A glutamate near the start of a helix sits in the middle of this binding site, with the starting binder's side chains gathered around it. Further along the same helix, a valine and several alanines form a low, nonpolar strip edged with charged residues. The target is a DUF4253 domain-containing protein from Cyanophyceae, and the binder is a helical minibinder of 73 residues. All structures and binding effects here are computed rather than measured, so they may be mistaken.

Target sequence: MINLEQFRQEMEDWIINVVSIPNPLTGNFPPCPYAKAAWLNNRVSLRWFHGPELPELLMEQIKTWNDDFEMVLFGCDPQNLDAQTLEKYITEANYILPEHDLVALASPHPDKEYNTNNANNVNDVIITHPKYVLASVQSFSQLQEASDELFRLGYFQYWSEEKLAVMKAERASR

Starting binder: SPKLPPEQARELYRSPRAQHLAEKLYRKARRGKKFAPEEITFMRVFLRVLYGIPAEPMPDEDVIRAFKAVMEQ

The two are predicted to dock like this:
């Protein structure tokens, strides 16, 4: 049984003390440079889910999206949703969400194996929460603006050519 | 930017995410739409990683044509 106050406290700790901290393995950028400010200004909506309803929750954001939030963050028990299914759910949501100026994202699943031979894998290890499956919905246009600034600042300098090509083409083909 | 080891690159480009993007770009190509430079760069990497086609010297129009051909197989 999840303690929702504990879940909230653990997300706050992770956002403030892990993903918002400059990391030398990622060029002294925080893995998630805007997360701390969004959390502290109450622009992150936090939701618990049980696994299989994630596709419906992602689609509901089309109707319920509130411009007062930068992100809706969904968490669940990793026993209830495996890595392959999470990837499928996120990918399928992104067939539709961009038409509504939204995009679904997920942190890597806690059980995902990593190869640490490239910078993208190191960043994935850093942004993986050890206890929870984490998915989110954000504004596509806001994410694009933030990404454009981060490209100018060199945030993506250690990303692989192959991963950058996917991400940049996704953004351009919206 | 560093490159992924070849097997990891193939895994990425066979993933549902990359395959969806490829299908979307394929539909754009069939409709005769113009492409952003980033979209053409994806096609070059896609061709190299999955099909072993050295697309770097090819003009953009030839990249698009080769991309359409492999998507139609």

That glutamate is the target's Glu162, and the strip runs through Ala165, Val166, Ala169 and Ala172. The binder's N-terminal loop and first helix meet the glutamate end, while its second and third helices cover the strip. The second also reaches another target helix, which carries Glu87, Thr91 and Tyr95. Each candidate is made from the best design so far and compared with it.

The first candidate carries A36T, in the loop before the binder's third helix. Predicted binding is essentially unchanged. Alanine only grazes the target's Ala172 and the larger threonine rests against it, while elsewhere the binder's Pro16 loses touch with the target's Thr91. The starting design stays.

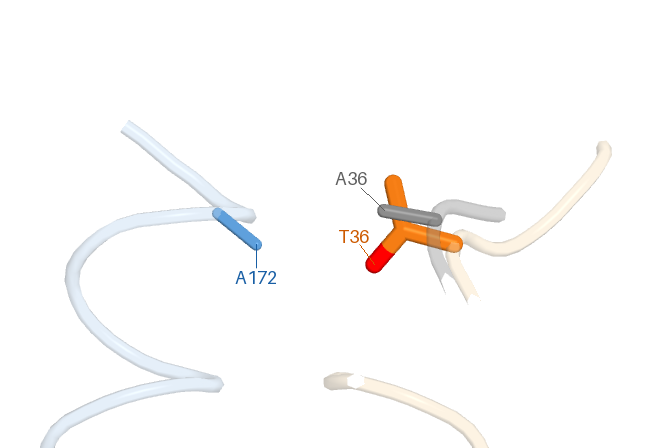
A36T beside the target's Ala172, with the old side chain in gray, the new one in orange and the target in blue. Here and below, any dashes link polar atoms that lie close in one sampled model; some don't hold up in repeat predictions, and the text doesn't count them.

Next come P2T in the N-terminal loop and Y13H in the first helix. Computed binding goes down sharply. Pro2 lies against the target's Tyr158 and Trp159 and makes a backbone hydrogen bond with Glu161, while Tyr13 touches the target's Val166 and hydrogen-bonds to the backbone of Glu162. The candidate cannot be placed reliably on the target. Losing proline's rigidity, tyrosine's reach or both could be responsible.

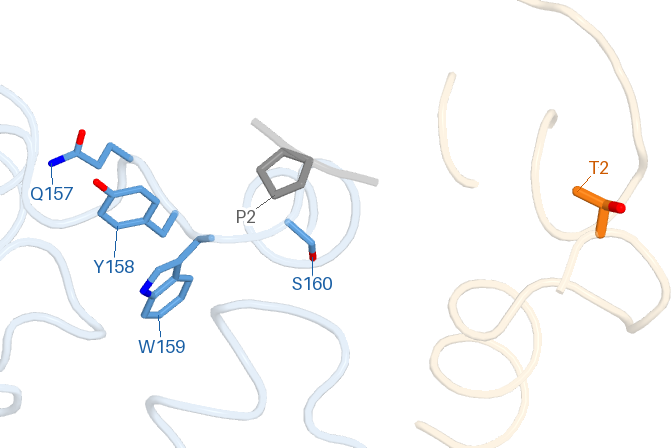
P2T, laid onto the earlier design's pose, near the target's Tyr158 and Trp159.

With K24R in the second helix and E39M in the third, the predicted effect is neutral. Lysine hydrogen-bonds to the backbone of the target's Ser173, and arginine also bonds to that serine. Methionine lies against the target's Ala172 and Ser173 just as glutamate does. The contacts change little, and the pair is left behind.

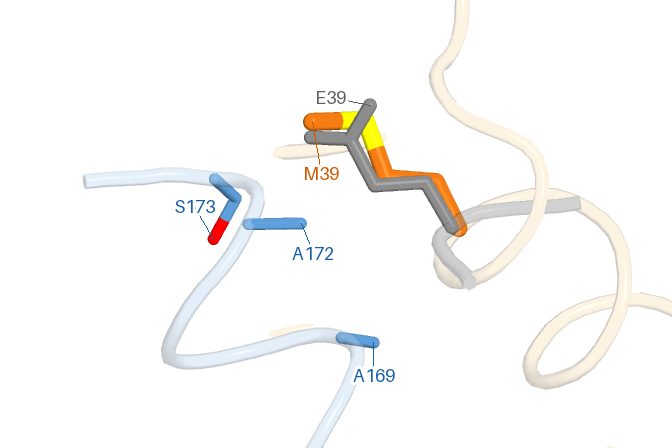
E39M with the target's Ala169, Ala172 and Ser173.

Another pair, P16Y at the start of the second helix and E39Y in the third, is favored by the calculation. Where proline touches the target's Glu87 and Thr91, Tyr16 extends across Lys88, Thr91 and Glu92, hydrogen-bonding to Glu92 and, through its backbone, to Glu87. Tyr39 keeps the glutamate's neighbors, adds the target's Ala169 and bonds to the backbone of Ala172 and Ser173. A broad ring with a polar tip plausibly suits both surfaces, though neither substitution can take the credit alone. Both are carried forward.

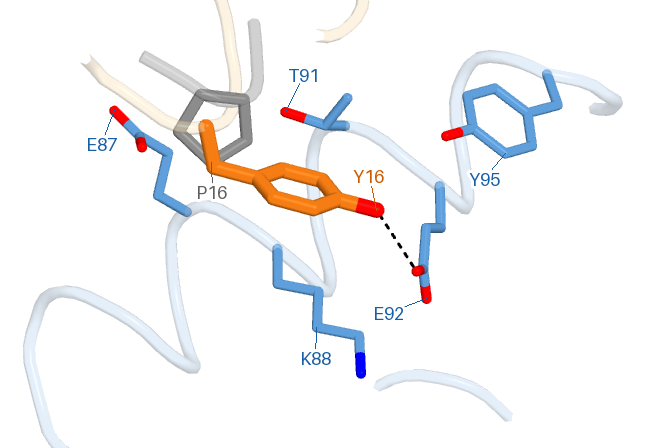
P16Y with the target's Glu87, Lys88, Thr91, Glu92 and Tyr95.

L4Y changes the N-terminal loop, and predicted binding is improved. Leucine touches the target's Ser160 and Glu162 and hydrogen-bonds to the latter through its backbone. Tyrosine preserves all this and also reaches the target's Asn120 and Lys163, while the binder's Lys3 gains a salt bridge to the target's Glu161. The ring seems to fill this polar corner more fully than leucine can. Tyr4 is kept.

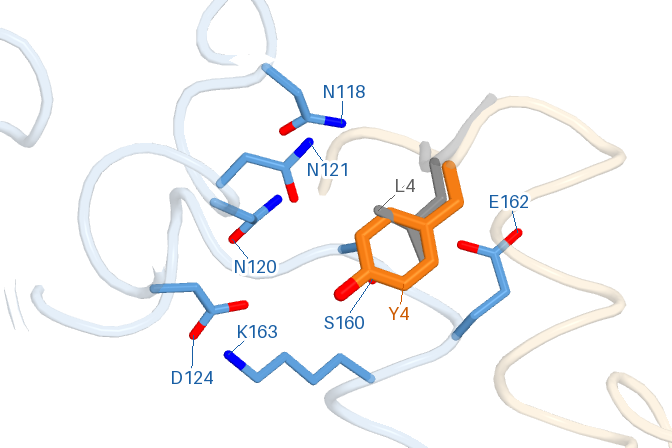
L4Y among the target's Asn120, Ser160, Glu162 and Lys163.

Next door, K3H has a positive predicted effect. Histidine gives up lysine's salt bridge to the target's Glu161 but still leans on that residue, and it adds hydrogen bonds to Glu162 and, through its backbone, Asn120. The binder's Arg48 also loses its bridge to Glu161. Even on this acidic patch, well-placed hydrogen bonds may be worth more than exposed charge pairs, which compete with water. His3 joins the best design so far.

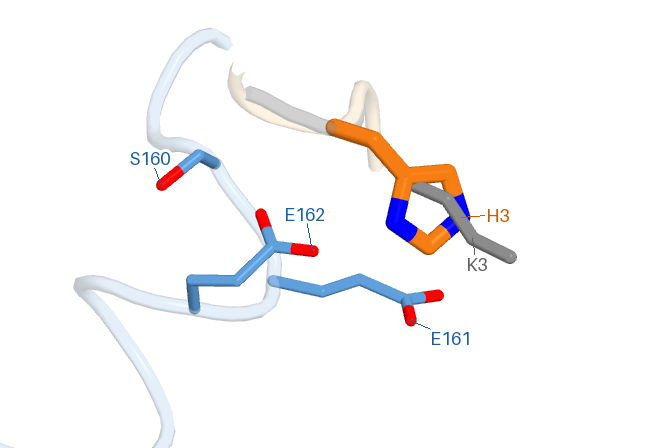
K3H beside the target's Ser160, Glu161 and Glu162.

Y16R revisits the start of the second helix, and predicted binding is greatly reduced. Arginine still touches the target's Lys88 and Thr91, but it lacks tyrosine's hydrogen bonds to Glu87 and Glu92. The binder's Arg17 and His20 also lose contact with the target's Glu87 and Thr91, respectively. A positive charge might look attractive between glutamates, yet the ring appears to seat this stretch of helix better. Tyr16 stays.

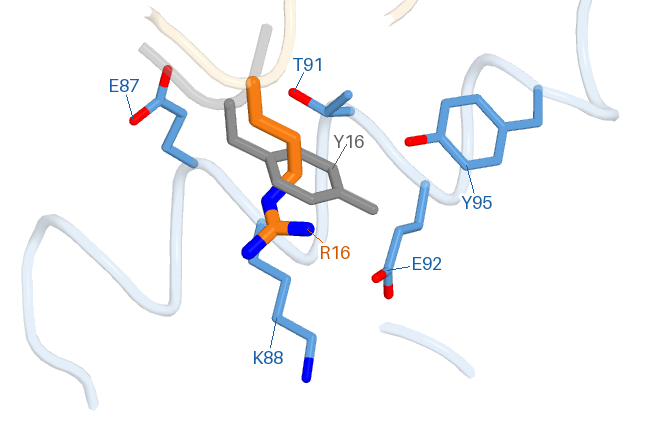
Y16R with the target's Glu87, Lys88, Thr91 and Glu92.

K24M, further along the second helix, leaves computed binding about level. Methionine cannot make lysine's hydrogen bond to the backbone of the target's Ser173 and only brushes that residue. The binder's Arg17 and Leu21 also lose some contact around the target's Val166. The lysine's bond apparently contributes little, but the substitution is not adopted.

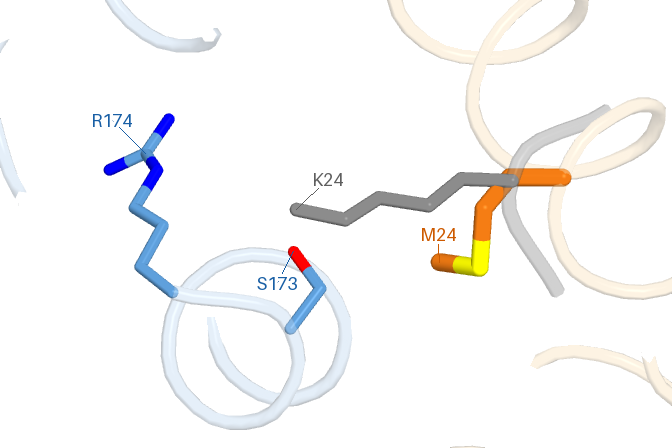
K24M near the target's Ser173 and Arg174.

In the middle of the same helix, L21Y is strongly disfavored by the calculation. Leucine nestles among the target's Val166, Ala169 and Glu170. Tyrosine keeps only Ala169, adding a hydrogen bond to its backbone, while the binder's His20 and Lys24 lose the target's Tyr95 and Ser173, respectively. The ring is probably too bulky for a place where the helices already fit closely, so Leu21 remains.

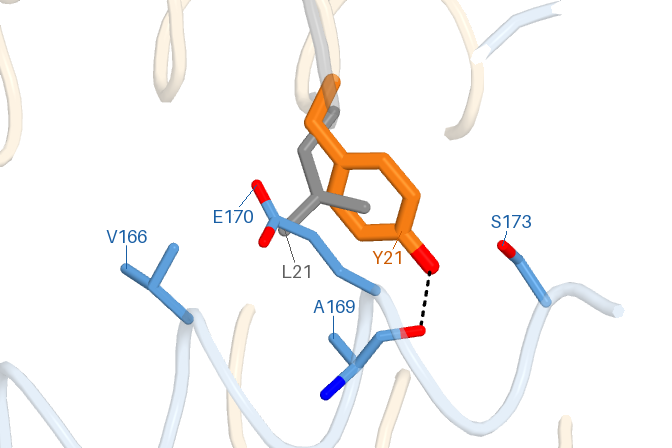
L21Y with the target's Val166, Ala169, Glu170 and Ser173.

H3N, back in the N-terminal loop, has a large negative predicted effect. Asparagine touches the target's Glu162 but does not reproduce histidine's hydrogen bonds. The neighboring Pro2 loses the target's Asn120 and Trp159, along with its backbone bond to Glu161, although the binder's Arg48 regains its bridge to that glutamate. Histidine's ring may help hold the whole loop in position, and it is retained.

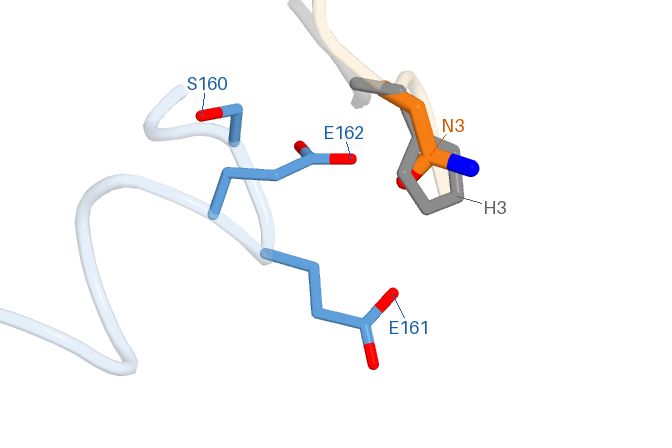
H3N beside the target's Ser160, Glu161 and Glu162.

The next candidate combines Y4N in the loop, Y13H in the first helix, and H20S and L25I in the second. Computed binding goes down steeply, and no dependable bound arrangement emerges. The substitutions remove both tyrosines around the target's Glu162, as well as the histidine lying on its Thr91 and Tyr95. The binder's Leu25 has no consistent contact to lose. Shrinking several interface side chains is a likely cause, but the blame cannot be divided. None is kept.

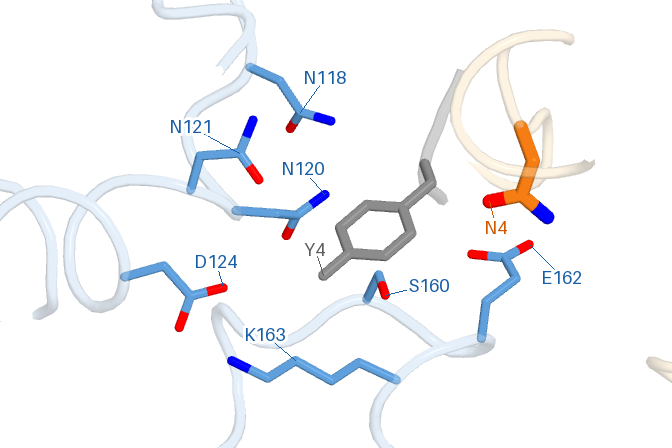
Y4N, laid onto the earlier design's pose, among the target's Asn120, Ser160, Glu162 and Lys163.

R17K exchanges one positive side chain for another in the second helix. Predicted binding is much reduced. Lysine keeps arginine's salt bridge to the target's Glu170 and its contact with Glu87, but it misses Val166, which the binder's Leu21 loses too. This suggests that charge is only part of the job, and that arginine's longer, flat-ended side chain also helps cover the valine. Arg17 stays.

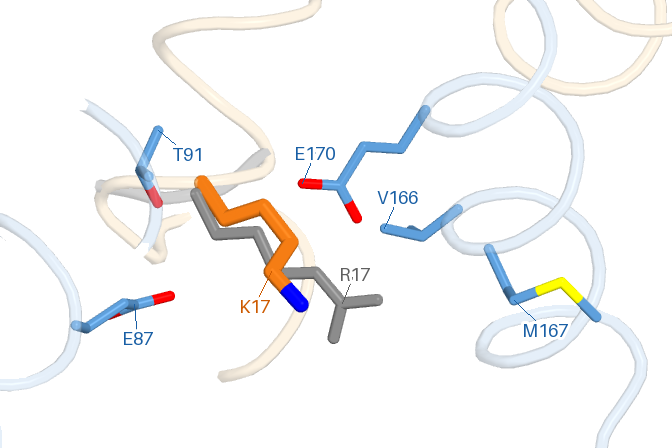
R17K with the target's Glu87, Val166 and Glu170.

F35L and A36T, both in the loop before the third helix, are together neither favored nor disfavored. Position 35 makes no lasting contact with either side chain, and position 36 goes from none to a faint touch on the target's Ala172. This loop seems peripheral, and the pair is set aside.

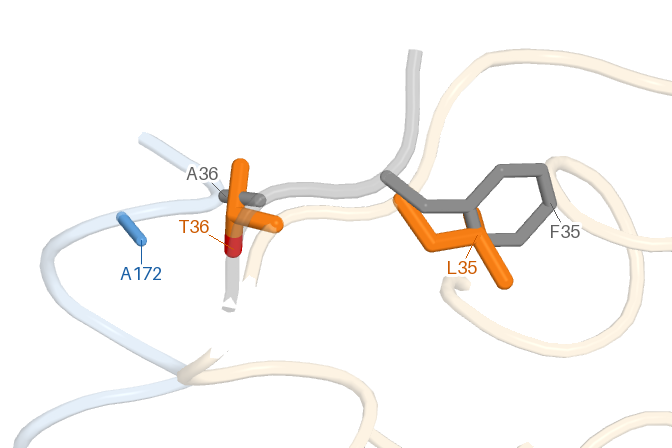
F35L and A36T with the target's Ala172.

For S15K, in the turn between the first and second helices, the predicted effect is strongly negative. Serine only skims the target's Glu87, and the lysine candidate has no trustworthy placement, so the contacts do not explain the result. Serine often caps the start of a helix, and lysine might disturb that role or crowd the turn. Ser15 remains.

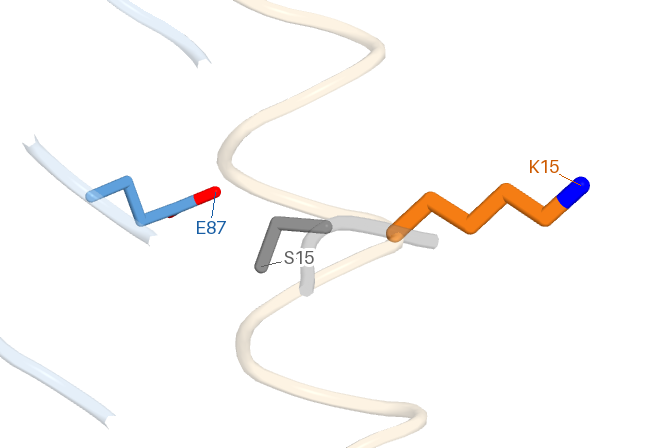
S15K, laid onto the earlier design's pose, near the target's Glu87.

F42L, in the third helix, is heavily disfavored by the calculation. Phenylalanine covers the target's Val166 and Ala169, whereas with leucine the complex cannot be modelled with confidence. Both side chains are hydrophobic, but such small target residues may need a broad ring to reach and cover them. Phe42 is retained.

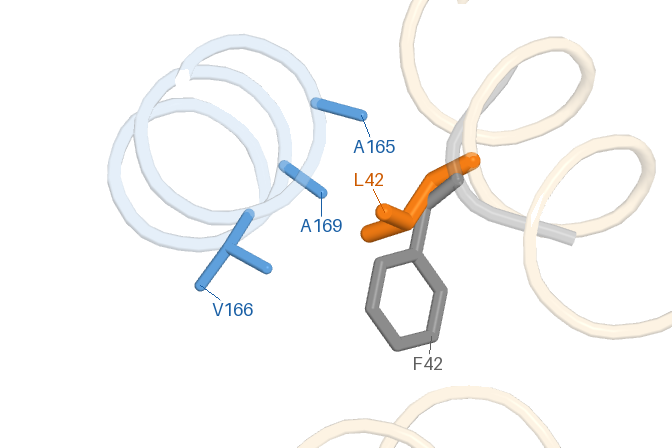
F42L, laid onto the earlier design's pose, with the target's Ala165, Val166 and Ala169.

Another candidate brings together R14S in the first helix, E23K and K24M in the second, and Y39Q in the third. Computed binding goes up. Positions 14 and 23 have no persistent target contact before or after. Met24 gives up the bond to the target's Ser173 and just grazes Tyr95, while Gln39 replaces tyrosine's contacts at the target's Ala172 and Ser173 with a hydrogen bond to that serine. These contacts do not account for the gain. K24M alone is neutral, and none of the other substitutions is tested separately. All four are carried forward.

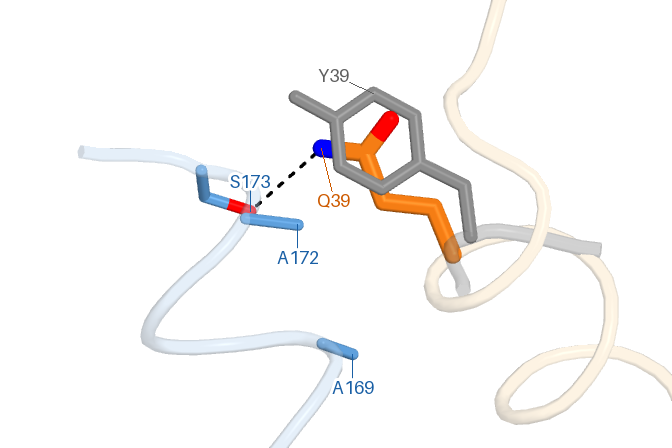
Y39Q with the target's Ala169, Ala172 and Ser173.

This last candidate is the best overall, with predicted binding greatly improved over the start. It carries K3H, L4Y, R14S, P16Y, E23K, K24M and E39Q.

Final binder: SPHYPPEQARELYSSYRAQHLAKMLYRKARRGKKFAPEQITFMRVFLRVLYGIPAEPMPDEDVIRAFKAVMEQ

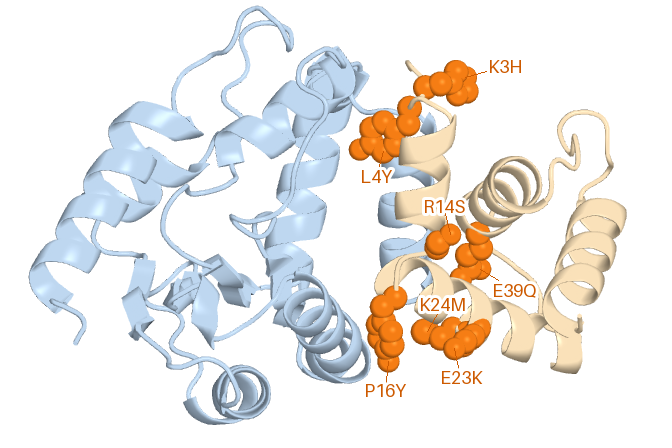
The final complex, with the target in pale blue, the binder in pale orange and the side chains that differ from the start as orange spheres.

Around the target's Glu161 and Glu162, the predictions favor a closely fitted loop with rings that can also hydrogen-bond: histidine at binder position 3 and tyrosine at 4. The binder's Pro2 and Tyr13 look worth keeping too, although they are only changed in combinations. On the target's Glu87 to Glu92 stretch, the calculation prefers tyrosine at binder position 16, with serine just before it.

Over the target's Val166 and Ala169, the predictions favor a precise fit from the binder: phenylalanine at 42, leucine at 21, and at 17 an arginine that covers the valine while pairing with the target's Glu170. Binder positions 24, 35, 36 and 39, toward the far end of the strip, are more forgiving. The changes to avoid are extra bulk at 21, a positive charge at 15 or 16 merely because a glutamate is near, and seemingly mild substitutions such as H3N, R17K and F42L, which keep a side chain's general chemistry but change its shape.